Q: The target is Ferrous iron transport protein A from Sphingobacterium: MQNNITLDKLKKGEKAIIHSFKSNELPAKFYELGFTPGTSIEIKHIAPLQGPMCVNIIQQDSLIAIRKKEANLILINKI

The starting binder is a nanobody, numbered sequentially along its chain: EVQLVESGGGVVQPGGSLRLSCAASGFTVSDYFMSWVRQAPGKGPEWVSSISASTGFTLYADSVKGRFTISRDNSKNTLYLQMNSLRPEDTALYYCARDNGDDDGKPSWVSSQGTLVTVSS

Modelled complex:
Amino acid sequence: MQNNITLDKLKKGEKAIIHSFKSNELPAKFYELGFTPGTSIEIKHIAPLQGPMCVNIIQQDSLIAIRKKEANLILINKI
Amino acid sequence: EVQLVESGGGVVQPGGSLRLSCAASGFTVSDYFMSWVRQAPGKGPEWVSSISASTGFTLYADSVKGRFTISRDNSKNTLYLQMNSLRPEDTALYYCARDNGDDDGKPSWVSSQGTLVTVSS
């Protein structure tokens, strides 16, 4: 049913598939860059001290930085 | 051996500007996710800004966005933080950090020294 894990819980090197969003308040640029349900992603870096996560969109081999509070709006299925 | 050496701190009036430098040795700055962090007197450390290894993608804490600019110069293997419109609450010891990105609790490597920025009348 509802996914209980959000993107901000992943650690470096972990992979996931985007399931859904808690809110439509996520900045539109992430949707435009392909950050959509069904997309496979890998965590490449996590900045220190509650800084942003650097996420690779696997199919595009493109890197997006997302803040922890934005990542908390994204439900994922961990691979 | 990995070293990071910060410089450029000092005393400045509110509204002033400073540019911090972080000279790196033992590794190539552009190969790593690099960050500026700061620690105000009596407070815990706070992330300020980061620049990504591959694309040079930049991010800023909300408290500094629009006033601070992170950059790097690969020919000098040096990270910079341009700080404009400085406020008293920016007073802190500033250090750069090389980040392995494994954990959001602590940077993986920072200089033990830092550079002090004091913003006061």
């Amino acid at each position: 049913m509802q996914n209980n894990i959000t993107l901000d819980k992943l650690k470096k090197g972990e992979k996931a598939i985007i399931h859904s969003f808690k809110s439509n308040e996520l900045p539109a640029k992430f949707y435009e860059l392909g950050f959509t349900p069904g997309t496979s992603i890998e965590i490449k870096h996590i900045a220190p001290l509650q800084g942003p996560m650097c996420v690779n969109i696997i199919q595009q081999d493109s890197l997006i930085a997302i803040r922890k509070k934005e990542a908390n709006l994204i439900l994922i299925n961990k691979i | 051996e990995v070293q990071l050496v910060e410089s450029g701190g000092g005393v400045v009036q509110p509204g002033g500007s400073l540019r911090l430098s972080c000279a790196a040795s033992g590794f190539t700055v552009s190969d790593y996710f690099m960050s500026w962090v700061r620690q105000a007197p009596g407070k815990g450390p706070e992330w300020v800004s980061s620049i990504s290894a591959s694309t040079g993608f930049t991010l800023y804490a909300d408290s500094v966005k629009g006033r601070f600019t992170i950059s790097r110069d690969n020919s000098k293997n040096t990270l910079y933080l341009q700080m404009n419109s400085l406020r008293p609450e920016d007073t802190a010891l500033y250090y750069c950090a090389r980040d392995n990105g494994d954990d959001d609790g602590k940077p993986s490597w920072v200089s033990s020294q830092g550079t002090l920025v004091t913003v006061s009348s």

A: All structures and changes in binding described here are predictions, and none is a measurement.

Q: What do the binder substitutions N100E and D104N do together?

A: The starting design has no reliable pose, so its contacts are unknown. Predicted binding stays about the same, and neither substitution is kept. In the variant, N104 rests against target K11, while E100 finds no lasting partner.

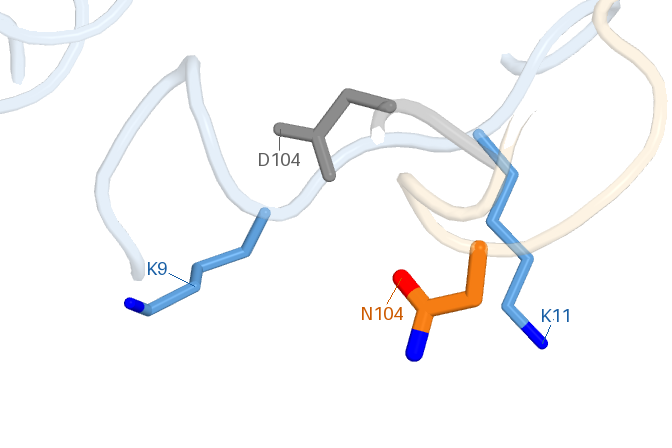
D104N near target K9 and K11, with the old binder laid onto the new pose; the old side chain is gray, the new one orange and the target's residues blue. The close-ups each come from a single predicted structure, whose polar contacts are dashed; the discussion ignores those that don't recur across predictions.

Q: What about P107I, in the binder's long CDR3 loop, again with no known contact to lose?

A: The predicted effect is neutral, so the starting sequence remains the working design. I107 lies against target P48, but this nonpolar contact apparently adds little.

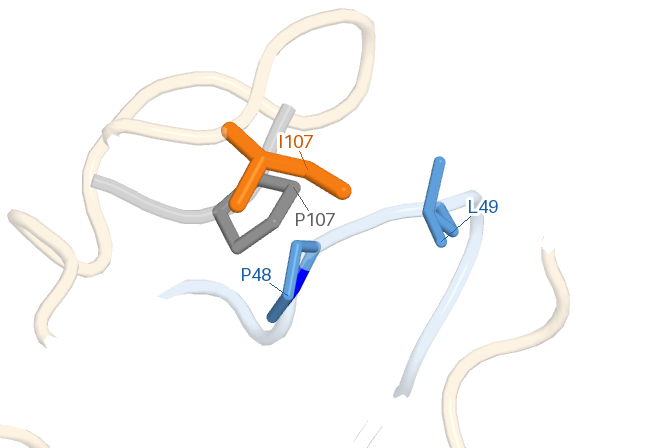
P107I beside target P48 and L49.

Q: And F57Q with D99L, on that same unplaced binder?

A: This is expected to be a weaker binder, and it is dropped. The step removes an aromatic ring and a negative charge, but the variant has no dependable pose either, so contacts cannot explain the result.

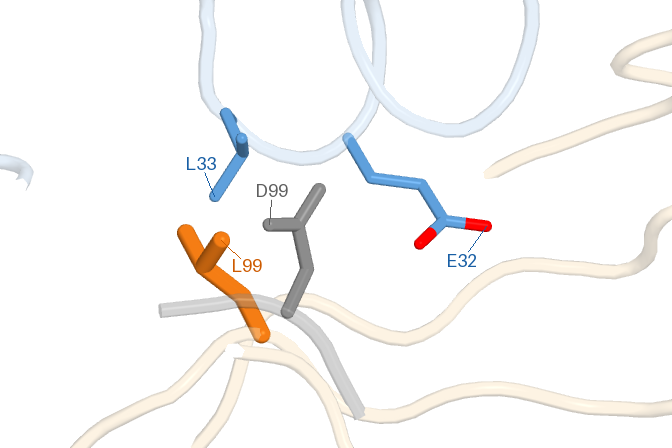
D99L near target E32 and L33, with the old binder laid onto the new pose.

Q: F33W and W109F exchange two aromatic residues whose contacts are also unknown. What follows?

A: The predicted effect is positive, and both enter the working design. W33 packs against target H45 and C54 and hydrogen-bonds to H45, while F109 has no consistent contact. Tryptophan offers a broader ring than phenylalanine and an NH donor, which may help, though this step does not separate the two substitutions.

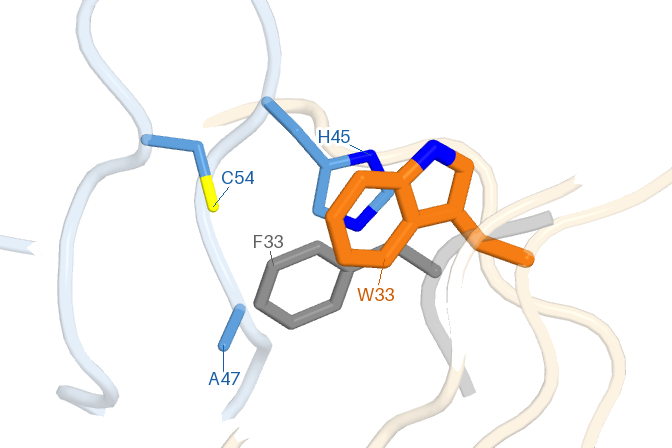
F33W with target H45, A47 and C54.

Q: Binder D104 has no stable target contact in this design. What does D104N do alone?

A: Expected binding is essentially unchanged, and D104 stays. The asparagine finds no partner either, and binder D103 loses its packing on target I46. Neither that contact nor the charge at 104 seems important here.

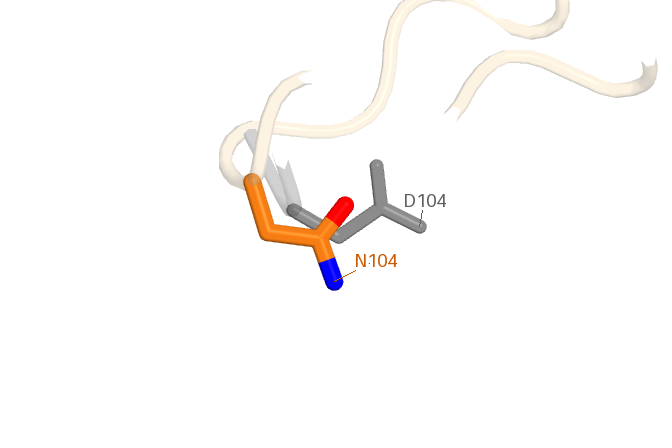
D104N, with no target residue close enough to draw.

Q: Binder G101 makes a backbone-to-backbone hydrogen bond with target I46. What happens with G101D?

A: A weaker binder is expected, so the glycine is retained. The hydrogen bond disappears, and D101 only grazes target K12. Despite their opposite charges, so slight an encounter probably cannot repay the lost bond.

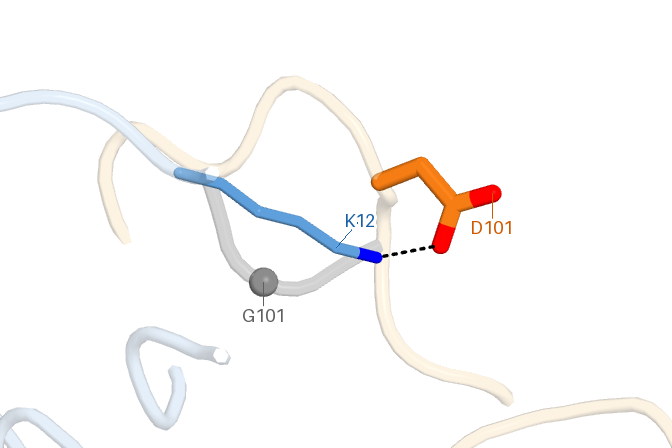
G101D near target K12, with the old binder laid onto the new pose.

Q: Binder L59 sits against target P52 and C54, and binder D102 brushes target K12 and I46. How do L59R and D102M fare?

A: The predicted effect is strongly negative, and the pair is discarded. The binder no longer settles into a reliable pose. Putting a charged arginine on a nonpolar patch is a plausible cause, although D102M may contribute.

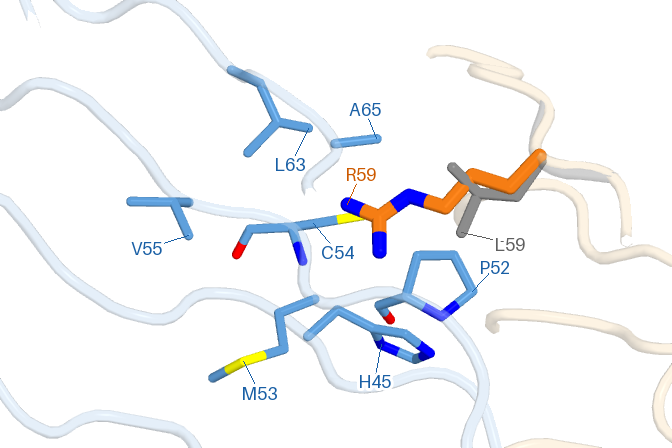
L59R laid onto the earlier design's pose, among target H45, P52, C54, L63 and A65.

Q: Binder N100 has a backbone hydrogen bond to target K12, and G101 has its own to target I46. What comes of N100E with G101Y?

A: This is expected to be a much stronger binder, and it becomes the working design. Y101 packs against target K12 and H45 and hydrogen-bonds to H45 and the backbone of I46, while E100 has no steady partner. Binder D104 gains a backbone hydrogen bond to target K11, and binder P107 and F109 settle on target I46 and P48 respectively, though binder F57 and D103 lose their packing. Tyrosine's combination of ring and hydroxyl probably suits this partly polar patch, but the gain belongs to the pair.

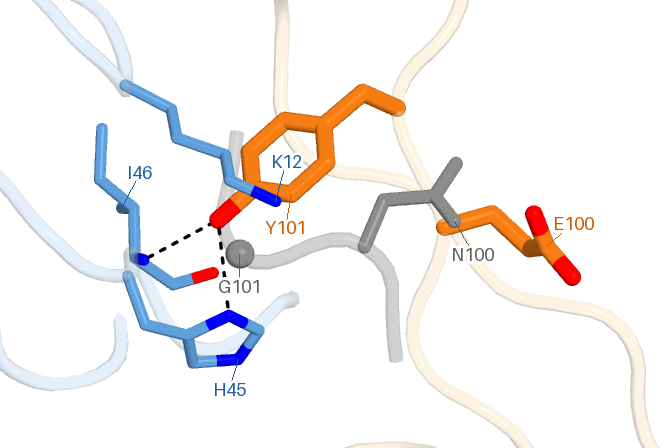
G101Y and N100E by target K12, H45 and I46, with the old binder laid onto the new pose.

Q: Binder D99 hydrogen-bonds to target H45 and packs against H45 and P48, while L59 covers target P52 and C54. What about L59I with D99Y?

A: Predicted binding falls sharply, and neither is adopted. I59 keeps only target C54, and Y99 only target P48. Binder Y101 now leans on target I46, having lost its hydrogen bonds and its packing on H45. A bulky ring at 99 may disrupt the network around that histidine.

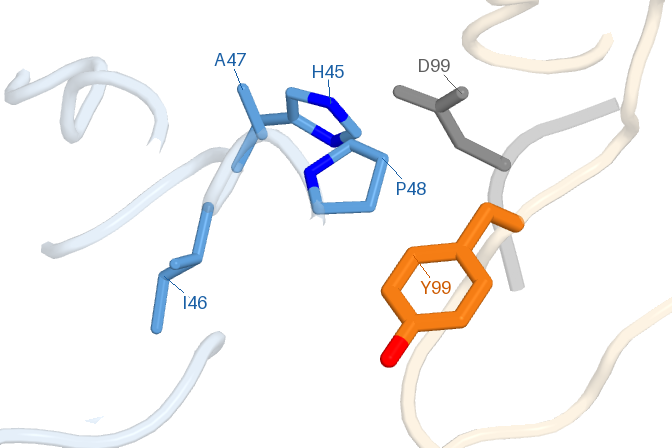
D99Y with target H45, I46, A47 and P48.

Q: Suppose L59V changes that same leucine, and Y101P replaces the tyrosine lying on target K12, H45 and I46?

A: A much weaker binder is expected, so the working design stands. V59 reaches only target P52, and P101 makes no lasting contact. Binder W33 and W47 gain some packing, while D99 and F109 lose some. Valine may be too short to span its patch, and proline has neither an aromatic ring nor a hydrogen-bond donor.

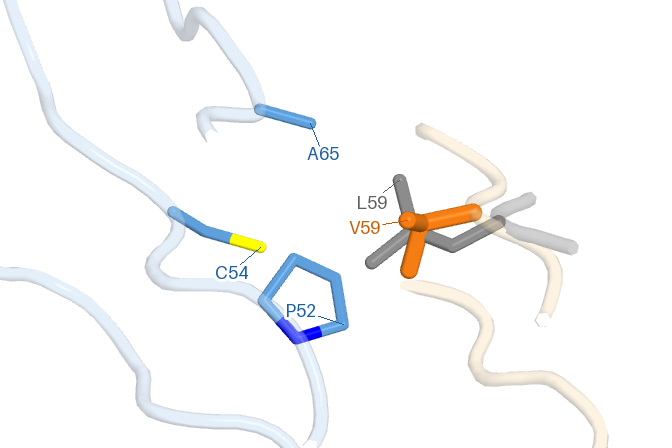
L59V with target P52, C54 and A65.

Q: Y101G and F109W restore two starting residues, replacing that tyrosine and a phenylalanine that now rests on target P48 and L49. What is the result?

A: The predicted effect is large and negative, and the reversal is not kept. G101 regains its backbone bond with target I46, and E100 makes one to target K12, but W109 has no stable contact, and binder D104 and P107 let go. Since E100 is still present, it appears insufficient by itself to sustain the earlier gain.

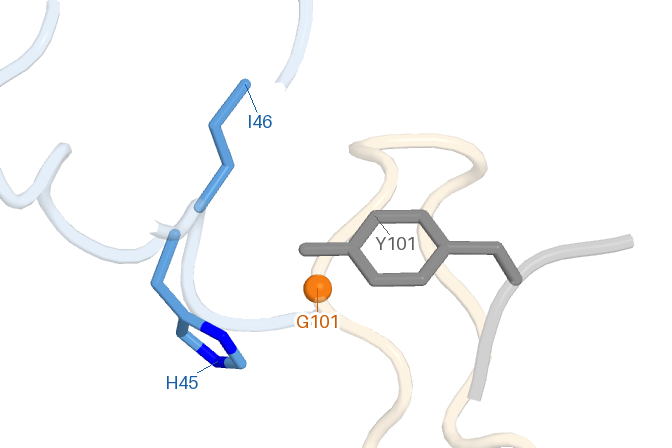
Y101G near target H45 and I46, with the old binder laid onto the new pose.

Q: Binder K106 has no regular partner on the target. What does K106N do?

A: It makes little predicted difference, and K106 remains. N106 just skims target K11, which suggests a position at the margin of the interface.

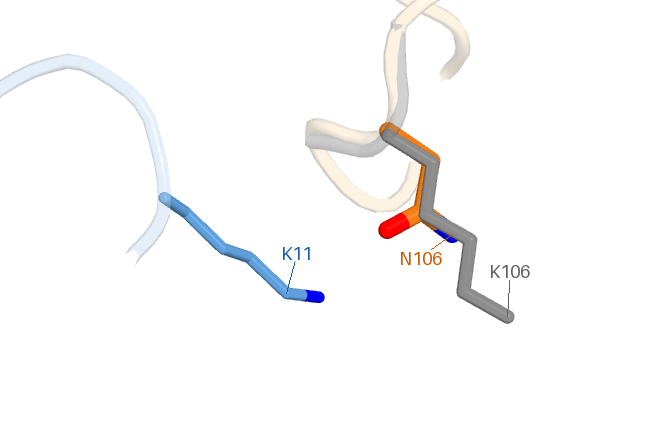
K106N beside target K11.

Q: Binder W33 lies on target H45 and C54, and Y101 engages that histidine too. How does W33N with Y101H turn out?

A: The variant is expected to be a far weaker binder and is set aside. N33 retains only target H45, H101 holds nothing steadily, and the pose shifts. New packing on target P48, L49 and L63 comes with lost contacts at binder D99, D104 and P107. The smaller side chains probably cannot enclose H45 as well.

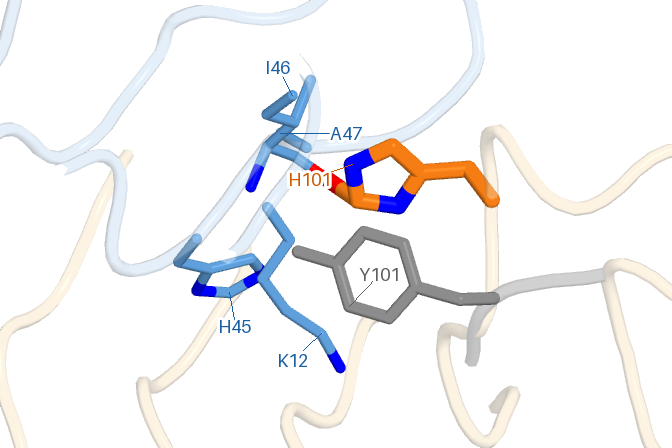
Y101H with target K12, H45, I46 and A47.

Q: Binder D104 has a backbone hydrogen bond to target K11, and P107 touches target I46. What about D104K with P107A?

A: The predicted effect is negative, so both are left behind. Both contacts survive and therefore do not explain the decline. A lysine near target K11 and K12 might be repelled, or the loop might loosen without its proline.

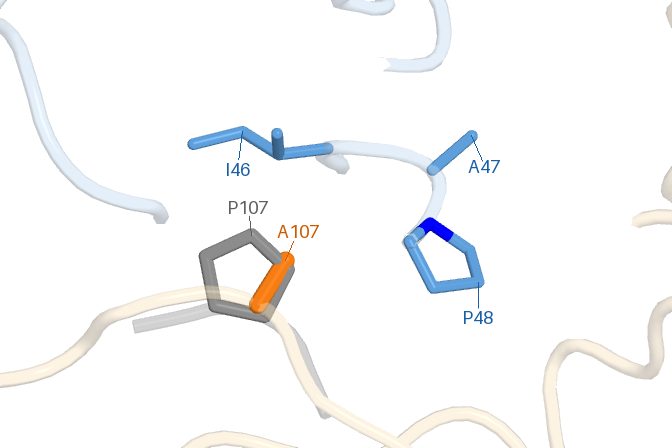
P107A with target I46, A47 and P48.

Q: And Y101H with P107M, changing the tyrosine on target K12 and H45 and the proline on target I46?

A: Expected binding is much weaker, and the working design is unchanged. H101 again lacks a stable contact, M107 lies on target P48, and the binder shifts, with F109 leaving target P48 and L49. Histidine may lack the reach of tyrosine's hydroxyl, though it appears only alongside other substitutions.

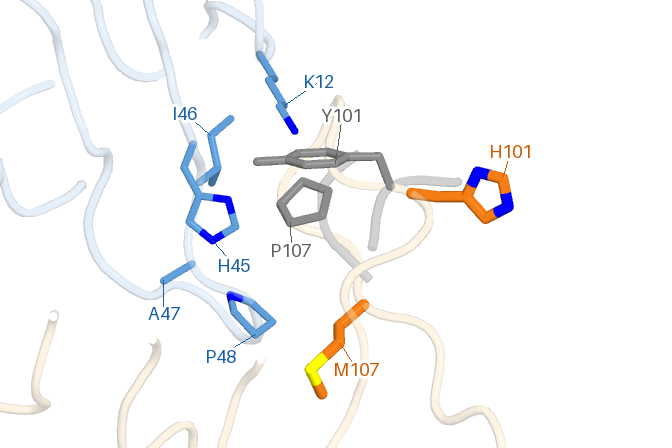
Y101H and P107M with target K12, H45, I46, A47 and P48.

Q: W33Q and Y101W alter both of those binder rings that meet target H45. What is predicted?

A: The predicted effect is strongly negative, and the pair is rejected. No trustworthy pose remains to show why. Tryptophan at 101 may be unable to reproduce tyrosine's hydrogen bonds, and glutamine at 33 gives up a broad packing surface.

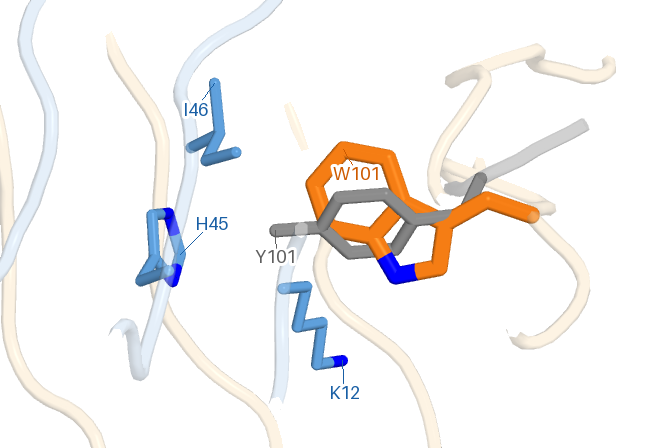
Y101W with target K12, H45 and I46.

Q: Binder S50 lightly touches target A47, while W33 spans target H45 and C54. What do W33Y and S50V do?

A: They are expected to give a much weaker binder and are not carried forward. Y33 keeps target H45 but misses C54, and V50 has no persistent contact. Binder L59 gains target A65, but W47 loses target P48 and D104 loses target K11. Tyrosine may cover too little at 33, or valine may disturb its neighbors.

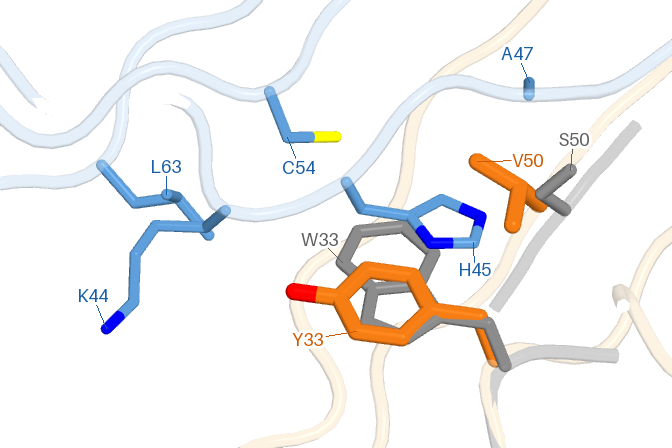
W33Y and S50V with target K44, H45, A47, C54 and L63.

Q: Binder S108 makes only glancing contact with target P48. What happens with S108P?

A: The predicted effect is heavily negative, so serine stays. P108 has no steady contact, and although binder F57 gains target C54, Y101 and D104 lose their hydrogen bonds to the target. Proline restricts the backbone and removes its NH, which probably reshapes the loop that positions those residues.

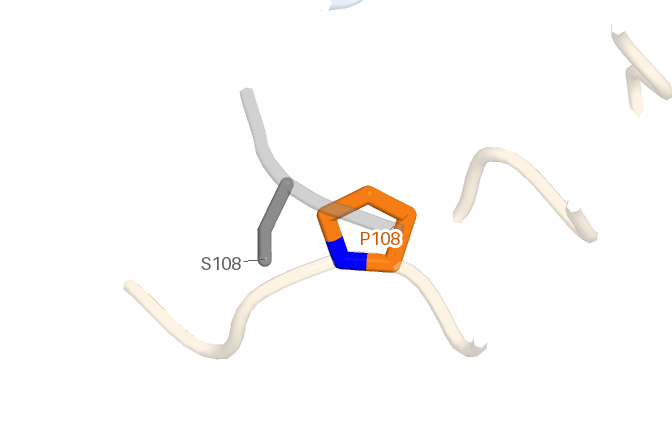
S108P, with no target residue near enough to draw.

Q: Binder L59 still rests on target P52 and C54. What does L59M do?

A: A stronger binder is expected, and M59 joins the working design. It keeps both contacts and adds target A65, while binder F57 gains packing on target C54, I64 and A65. A long, flexible, nonpolar side chain seems to fit this patch best. That is consistent with the results for branched isoleucine and valine and charged arginine, though each of those came with another substitution.

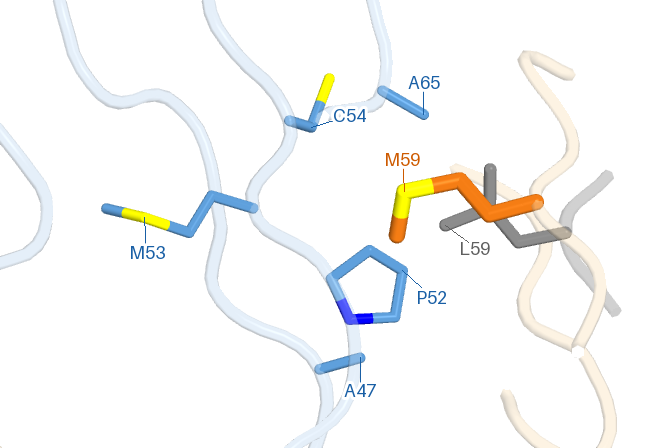
L59M with target A47, P52, M53, C54 and A65.

Q: Which design is best overall?

A: The one carrying F33W, L59M, N100E, G101Y and W109F, which has a confidently modelled interface and is expected to be a far stronger binder than the start. Its sequence is: EVQLVESGGGVVQPGGSLRLSCAASGFTVSDYWMSWVRQAPGKGPEWVSSISASTGFTMYADSVKGRFTISRDNSKNTLYLQMNSLRPEDTALYYCARDEYDDDGKPSFVSSQGTLVTVSS

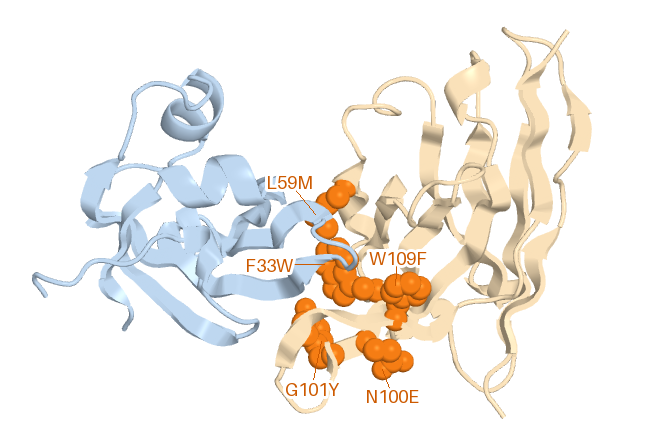
The whole final complex, with the target pale blue, the binder pale orange and the side chains that differ from the start as orange spheres.

Q: What does this target want from a binder?

A: The predictions favor surrounding target H45 with a broad ring at binder position 33, a small hydrogen-bonding aspartate at 99, and a tyrosine at 101 that also reaches the backbone of target I46. Most of that evidence comes from paired substitutions, so the individual shares are uncertain.

They also favor nonpolar cover nearby. Binder M59 and F57 together cover target P52, C54 and L63 to A65, and binder V37, P45, W47, P107 and F109 line the target stretch from I46 to P52. Binder D62 forms a salt bridge with target R67, which also has the like-charged binder K65 close by, but no step tests either.

The predictions argue against charge or a short branched side chain at 59, smaller residues at 33, bulk at 99 and replacing the tyrosine at 101. They also disfavor proline at 108, where a residue that hardly meets the target appears to help keep the binding loop in shape.